# Nanobody design review: a SET domain-containing protein

Target, a SET domain-containing protein: MYRPLPDGLTIKESNVQGLGLFATKDFDADIVLGIVHIQNKNFPHGYIRTALGAFYNHSEDPNCVNVKGFWHQLPVCYLKTIRTIKAGEELTAKYTLYKDFKE

Starting nanobody (VHH), numbered sequentially along the chain: QWQLVESGGGLVQAGGSLRLSCTASGFTFSDYDMGWYRQTAGNEREWVALINTLGGPAYADSVKGRFTISRDNAKNTVYLQMNSLKPEDTAVYYCTAFRYDDPIRHLTTYWGQGTPVTVSS

Here is the predicted structure of the unmutated complex.
């Protein structure tokens, strides 16, 4: 892990399971929270998981989504809000796109 | 007013090939990463391939070695060459253009209307 969590995010006990990722400030919809994994063929499963990627929980009604993209030239997967998030909310995404993590 | 227009979809036999095109207007094409997603009815859109502003591609494992993404900045067009097509490649294919602004943490994303592809067995 090359950085701590992005500003406005923290780890706390989850009402869903174990630890979870929580907002400490409000976020608008469609805001990239950070990188959850970085594609790298030299690692198991073809990616490096970030601290952000290790702590968000699955939900069938998520407030975030995983999005493939680039950070500069590097293929990455981002965690992005899909609706307004209030401070104190748990941030979740749906793992139903198992192809988001198969690389 | 931005626009993305896909073309090249259709019906093809398994093992065959198609080339999809997506022509962009209303934004500076060379500043945008481009890509293709696909969707079957009742499912979420699935990543297929992306290409960065310098022409560097990335592919989903299910298409690597069979599909090739490329771009022509002079024609404001991104292409998806689809070879060795399988019935599971049947979907509506969507062109996307995106630009990440790291300082403000904003991902601008544009989507086309989609072009259907059917691969018969």
């Amino acid at each position: 892990m090359y950085r701590p969590l992005p500003d406005g995010l923290t780890i706390k006990e989850s009402n869903v399971q174990g630890l979870g990722l929580f907002a400490t400030k409000d976020f608008d919809a469609d805001i990239v929270l950070g990188i959850v994994h970085i594609q790298n063929k030299n690692f198991p499963h073809g990616y490096i998981r970030t601290a952000l990627g290790a702590f968000y929980n699955h939900s069938e009604d998520p407030n975030c989504v995983n999005v493939k993209g680039f950070w500069h030239q590097l293929p990455v997967c981002y965690l992005k809000t899909i609706r307004t998030i209030k401070a104190g909310e748990e941030l979740t995404a749906k793992y139903t796109l198992y192809k988001d993590f198969k690389e | 007013q931005w626009q993305l227009v896909e073309s090249g979809g259709g019906l093809v036999q398994a093992g065959g090939s198609l080339r999809l095109s997506c022509t962009a207007s209303g934004f500076t094409f060379s500043d945008y990463d481009m890509g293709w997603y696909r969707q079957t009815a009742g499912n979420e859109r699935e990543w297929v391939a992306l290409i960065n502003t310098l022409g560097g591609p990335a592919y989903a494992d299910s298409v690597k070695g069979r599909f090739t993404i490329s771009r022509d900045n002079a024609k404001n067009t991104v292409y998806l060459q689809m070879n060795s097509l399988k019935p599971e490649d049947t979907a509506v294919y969507y062109c996307t253009a995106f630009r990440y602004d790291d300082p403000i943490r904003h991902l601008t994303t544009y989507w086309g209307q989609g072009t259907p592809v059917t691969v018969s067995s």

All structures and binding effects here came from computation, and none was measured.

## I51R

Binder I51, in CDR2, only grazed target F70. I51R versus the starting sequence: predicted to bind far more weakly. The mutant had no reliable pose. So slight a contact did not explain the loss; arginine may have disturbed the nanobody's own packing.

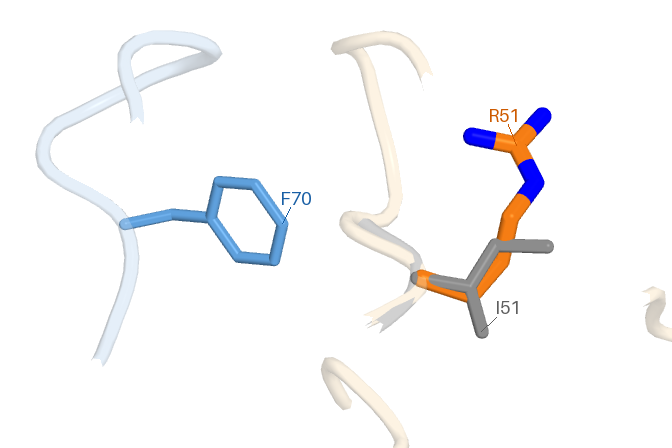
I51R laid onto the starting pose beside target F70, with the old side chain gray, the new one orange and the target blue. Each close-up shows one of several predicted models, with close polar atoms joined by dashes; the text follows the consensus of the predictions, so the two can differ.

## L54D

Binder L54, in CDR2, rested against Q73 in a target loop. The L54D mutant's modelled affinity seemed far lower than that of the parent sequence, still the starting design. No dependable pose emerged. A short, charged side chain may have been costly to strip of water there.

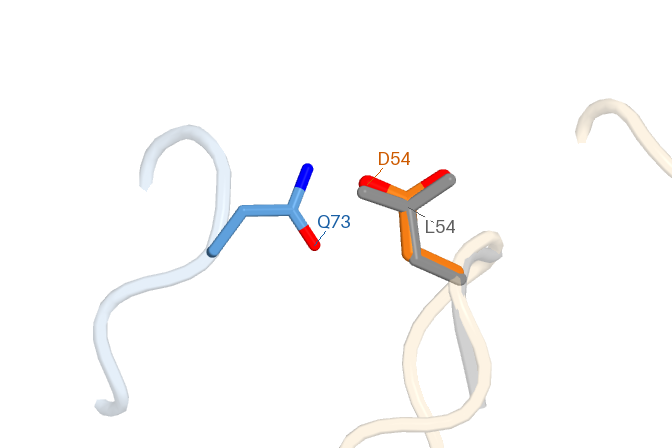
L54D laid onto the parent's pose, with target Q73.

## L50Y

Binder L50, in CDR2, lay across target strand residues K68, G69 and F70. Predicted binding after L50Y was far worse than that of the parent sequence. The mutant could not be placed with confidence, perhaps because tyrosine was too bulky for the space against the strand.

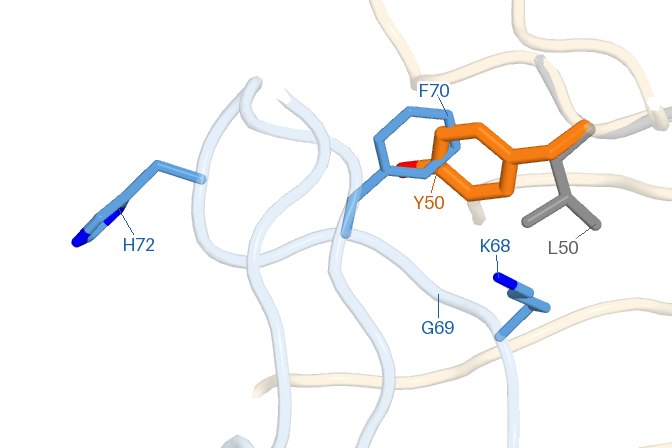
L50Y laid onto the parent's pose, with target K68, G69, F70 and H72.

## D102E

Binder D102, in CDR3, hardly reached target W71. As a result of D102E, predicted affinity increased, and the edit was carried forward. Glutamate hydrogen-bonded to W71 and packed against it, probably thanks to its extra methylene. Elsewhere, binder L107 met target V67, and binder R105 came near the like-charged target K25.

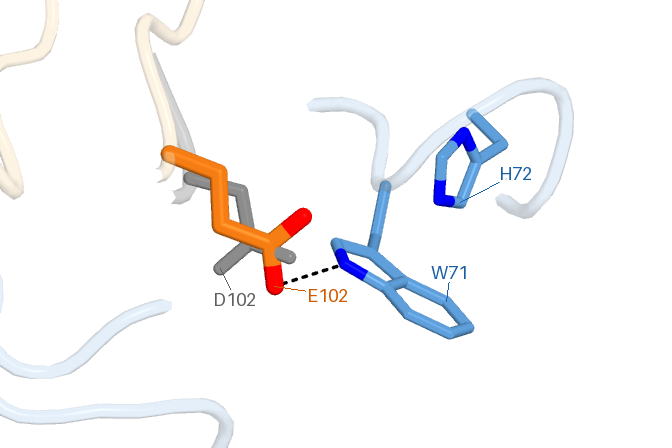
D102E with target W71 and H72.

## D33V

Binder D33, in CDR1, sat against target F70. Checked in silico, D33V looked like a large downgrade. No convincing pose remained. Although valine might seem a natural partner for an aromatic ring, its branching or the loss of aspartate's polar group may have unsettled the binder's loops.

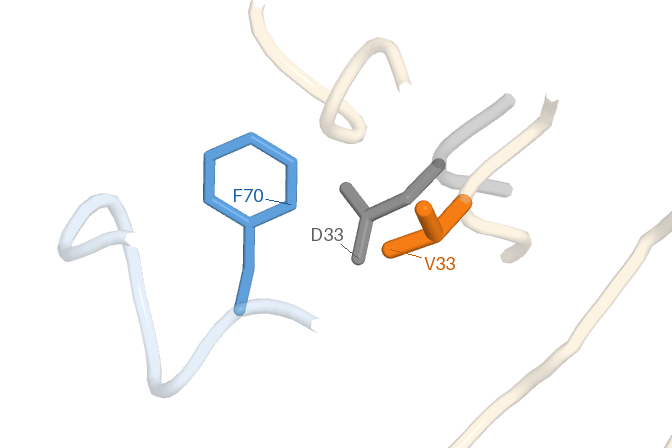
D33V with target F70.

## E102Q

Binder E102 lay against target W71 and hydrogen-bonded to it. E102Q versus the parent sequence: far weaker predicted binding. Glutamine scarcely met W71, the pose shifted, and binder N52 lost its hydrogen bond to the backbone of target Q73. With aspartate also inferior, the position appeared to need both glutamate's reach and its charge.

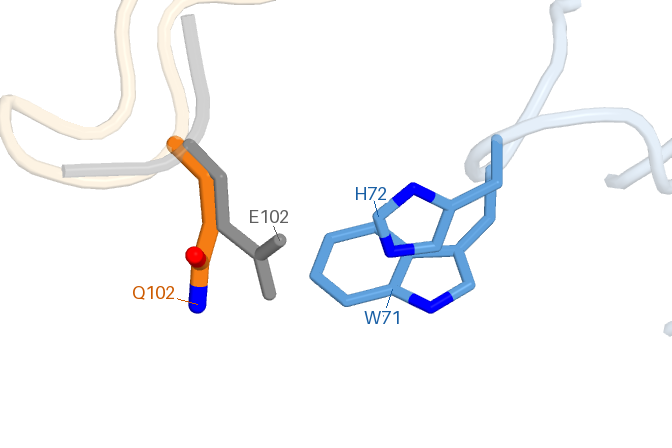
E102Q with target W71 and H72.

## L50Y again

Binder L50, which had covered target K68, G69 and F70, was changed to tyrosine again, now with E102 present. The mutant's computed affinity seemed far lower than the parent's. Once more there was no trustworthy pose, consistent with limited room in both backgrounds.

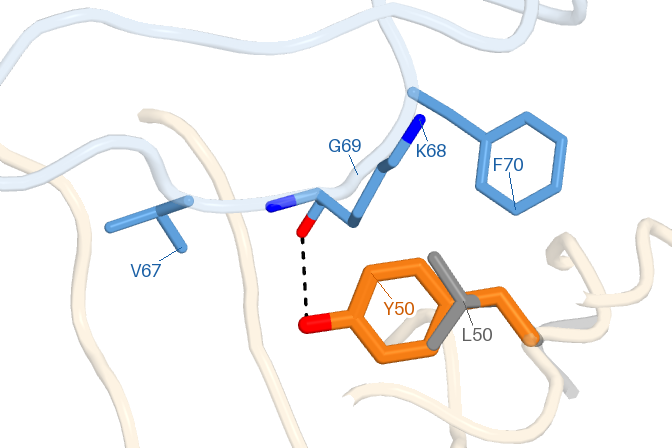
L50Y with target V67, K68, G69 and F70.

## L54H

Binder L54 still leaned on target Q73. Predicted binding after L54H was on par with that of the parent sequence, which was retained. Histidine kept the packing and hydrogen-bonded to Q73, while binder N52 lost a bond to that residue, possibly an even trade. Unlike aspartate, a larger, mostly neutral side chain appeared acceptable.

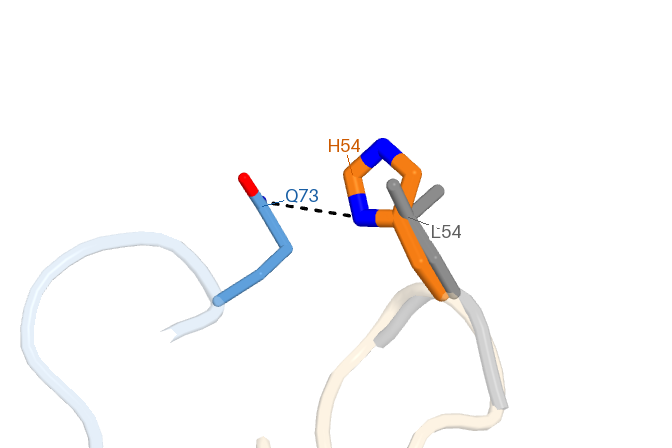
L54H with target Q73.

## T53Q

Binder T53, in CDR2, made only glancing contact with target Q73. With T53Q, predicted affinity held, and the edit was not kept. Glutamine found no lasting target partner, and binder N52 lost a hydrogen bond to Q73. Position 53 seemed to contribute little.

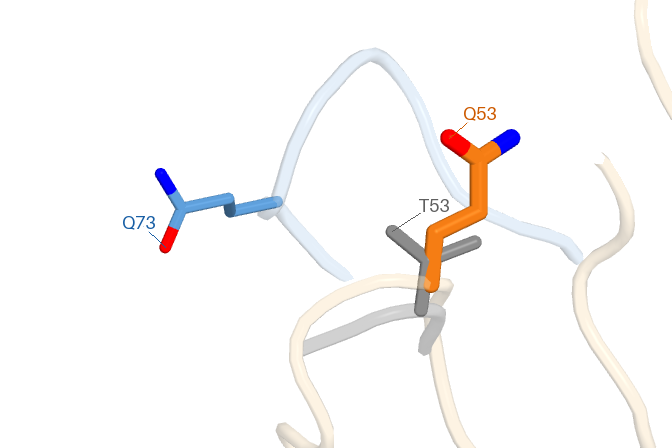
T53Q with target Q73.

## Y100M

Binder Y100, in CDR3, nestled among target V32, W71 and Y78. Checked in silico, Y100M looked like a severe downgrade. The mutant had no reliable pose. Flexible methionine probably could not replace a broad, rigid ring in this largely aromatic patch.

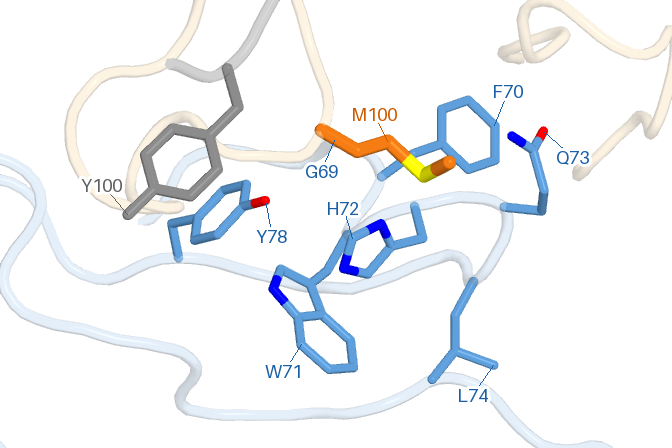
Y100M laid onto the parent's pose, with target G69 through L74 and Y78.

## H106R

Binder H106, in CDR3, brushed D30 in a target loop. H106R versus the parent sequence: stronger predicted binding, so it joined D102E. Arginine formed a salt bridge with target D30, hydrogen-bonded to the backbone of A29 and D30, and packed against D30 and I31. Its long, cationic side chain likely suited this acidic loop well enough to outweigh binder Y100's lost contact with target W71.

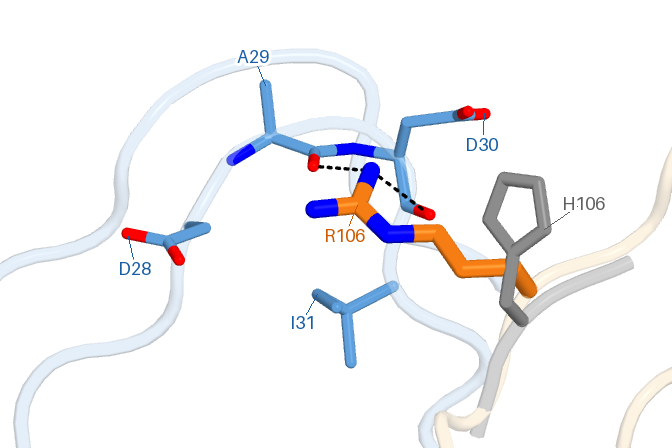
H106R with target D28, A29, D30 and I31.

## F98W

Binder F98, in CDR3, pressed against target G69 and F70. The F98W mutant's modelled affinity seemed far lower than that of the parent sequence. Tryptophan met target Y78 instead, and binder N52 lost its packing and backbone hydrogen bond with target Q73. The larger ring probably did not fit over G69, and a new salt bridge from binder R106 to target D28 did not compensate.

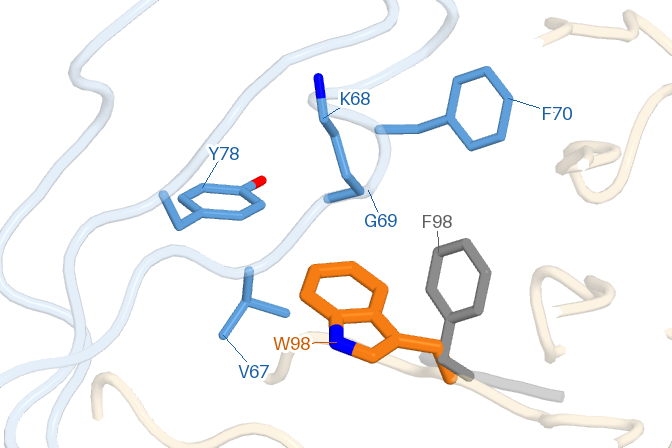
F98W with target V67 through F70 and Y78.

## R105K

Binder R105, in CDR3, touched target I31, paired backbone to backbone with V32, made further hydrogen bonds to the V32 and L33 backbone, and lay near K25. Predicted binding after R105K matched the parent's, and arginine stayed. Lysine kept the backbone pairing and rested against target V32, suggesting that the main chain mattered more than arginine's extra bonds.

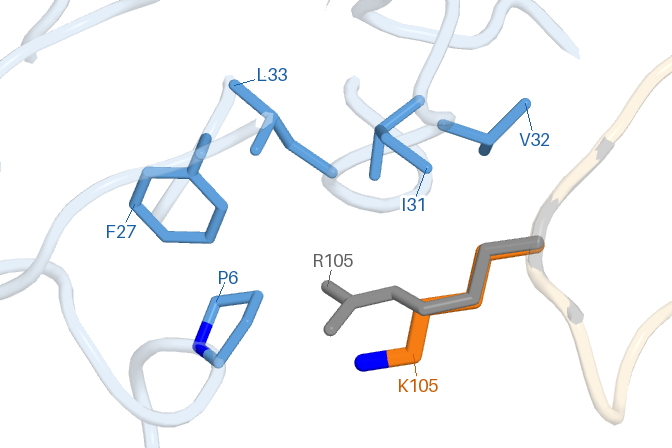
R105K with target P6, F27, I31, V32 and L33.

## Y59N

Binder Y59, in CDR2, hydrogen-bonded through its backbone to target Q39. Following Y59N, computed affinity held, and the parent sequence stood. Asparagine hardly contacted Q39, but binder A58 gained packing with target F70, and binder Y100 with target W71, which may have offset the loss.

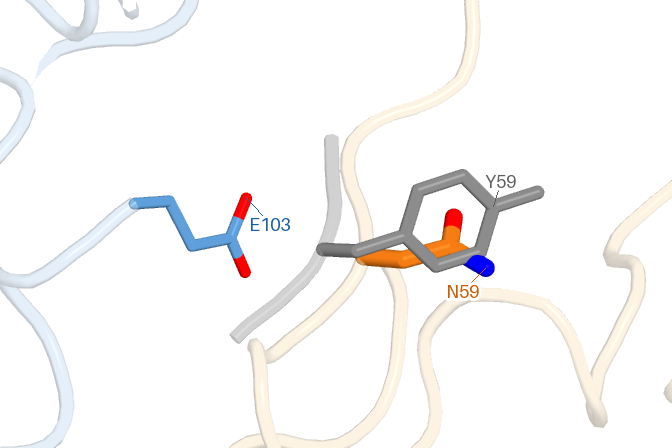
Y59N with target E103.

## N52T

Binder N52, in CDR2, touched target F70 and Q73 and hydrogen-bonded to the Q73 backbone. Checked in silico, N52T looked like a wash and was not adopted. Threonine kept both contacts and bonded to Q73 itself, while binder A58 reached target F70. One small polar residue apparently stood in for another.

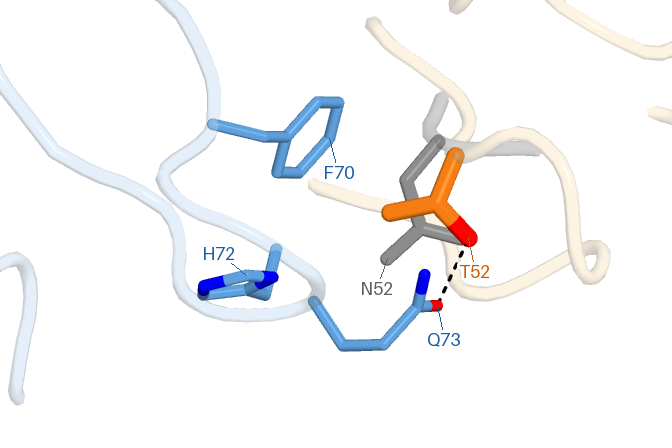
N52T with target F70, H72 and Q73.

## A58W

Binder A58, in CDR2, touched only target P75. A58W versus the parent sequence: predicted to bind more strongly, and carried forward. Tryptophan spread across target Q39, K68, F70, P75 and V76. The indole likely covered a stretch of strand surface that alanine had left open.

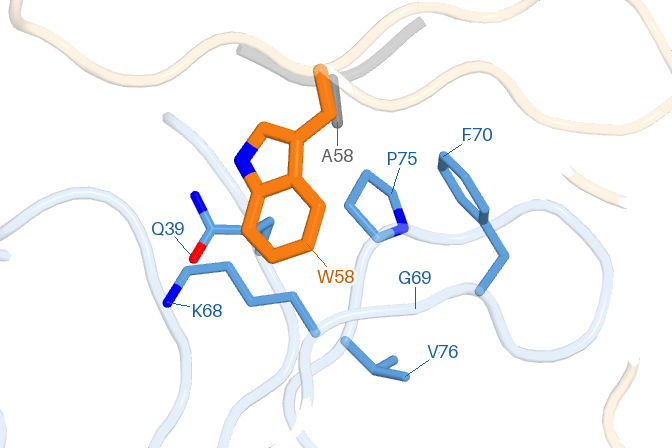
A58W with target Q39, K68, G69, F70, P75 and V76.

## T53S

In the new parent sequence, binder T53 hydrogen-bonded to target Q73. The T53S mutant's predicted affinity seemed about the same, and threonine remained. Serine only skimmed Q73, suggesting that the bond was worth little.

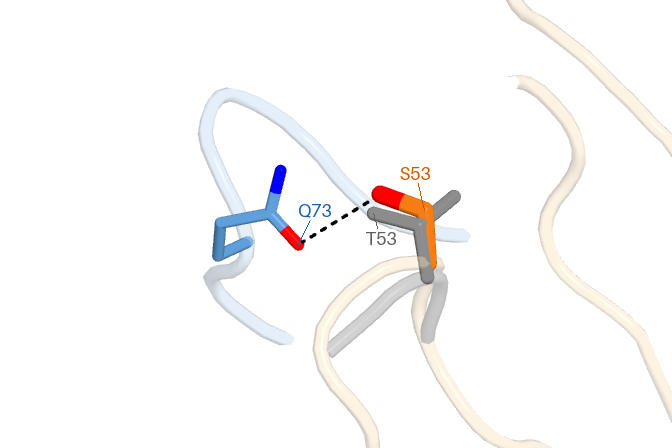
T53S with target Q73.

## L107I

Binder L107, in CDR3, lay against target V67. Modelled binding after L107I was on par with that of the parent sequence, so leucine stayed. Isoleucine reached target V32, V67 and Y78, but binder R106 lost its salt bridge to target D30. The two effects may have cancelled.

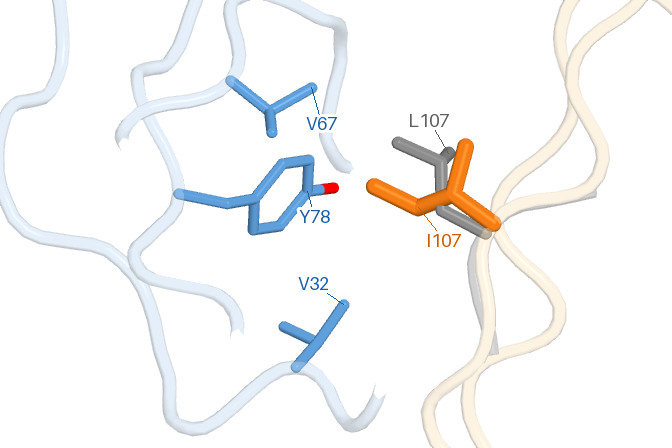
L107I with target V32, V67 and Y78.

## T53Q again

T53Q was repeated with W58 present and binder T53 hydrogen-bonded to target Q73. Predicted affinity held, leaving the parent sequence unchanged. Glutamine made only faint contact with Q73, and binder N52 again lost a bond to it. Individual hydrogen bonds to this side chain appeared dispensable.

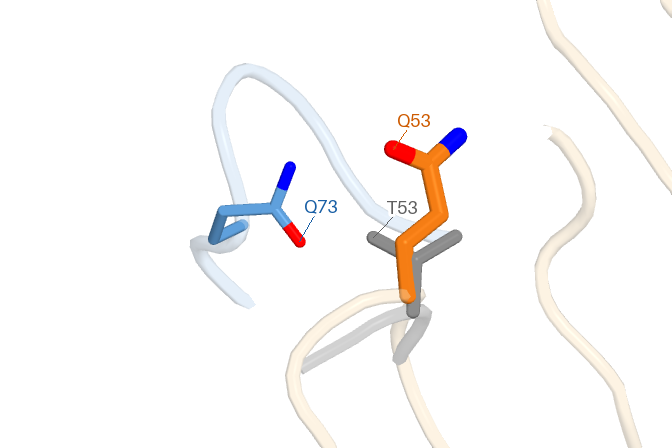
T53Q with target Q73.

## The resulting design

The best design overall was D102E + H106R + A58W. It was predicted to bind far better than the start, with a confidently modelled interface.

Final sequence: QWQLVESGGGLVQAGGSLRLSCTASGFTFSDYDMGWYRQTAGNEREWVALINTLGGPWYADSVKGRFTISRDNAKNTVYLQMNSLKPEDTAVYYCTAFRYDEPIRRLTTYWGQGTPVTVSS

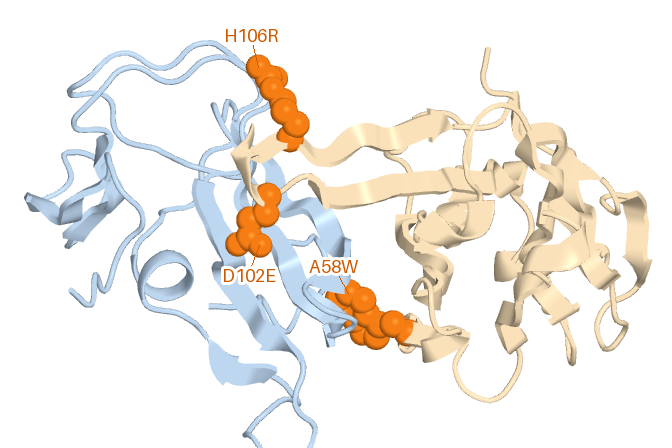
The final complex, with the target pale blue, the binder pale orange and the side chains of D102E + H106R + A58W as orange spheres.

## What the predictions favored

The predictions favored close packing over the target strand from V67 to W71, with side chains sized to each site. Binder position 58 benefited from a large aromatic, whereas leucine at 50 and phenylalanine at 98 fared far better than the bulkier replacements tried. They also favored keeping binder D33 beside target F70 and the ring of binder Y100 among target V32, W71 and Y78.

Two CDR3 positions preferred long, charged side chains: glutamate at 102, facing target W71, and arginine at 106, facing the acidic loop around target D30. At binder position 105, either arginine or lysine preserved the backbone pairing with target V32.

The binder tolerated N52T, T53S, T53Q, L54H, Y59N and L107I individually, without predicted gain. The models argued against extra bulk at binder positions 50 and 98, arginine at 51, aspartate at 54, valine at 33, methionine at 100 and neutral glutamine at 102.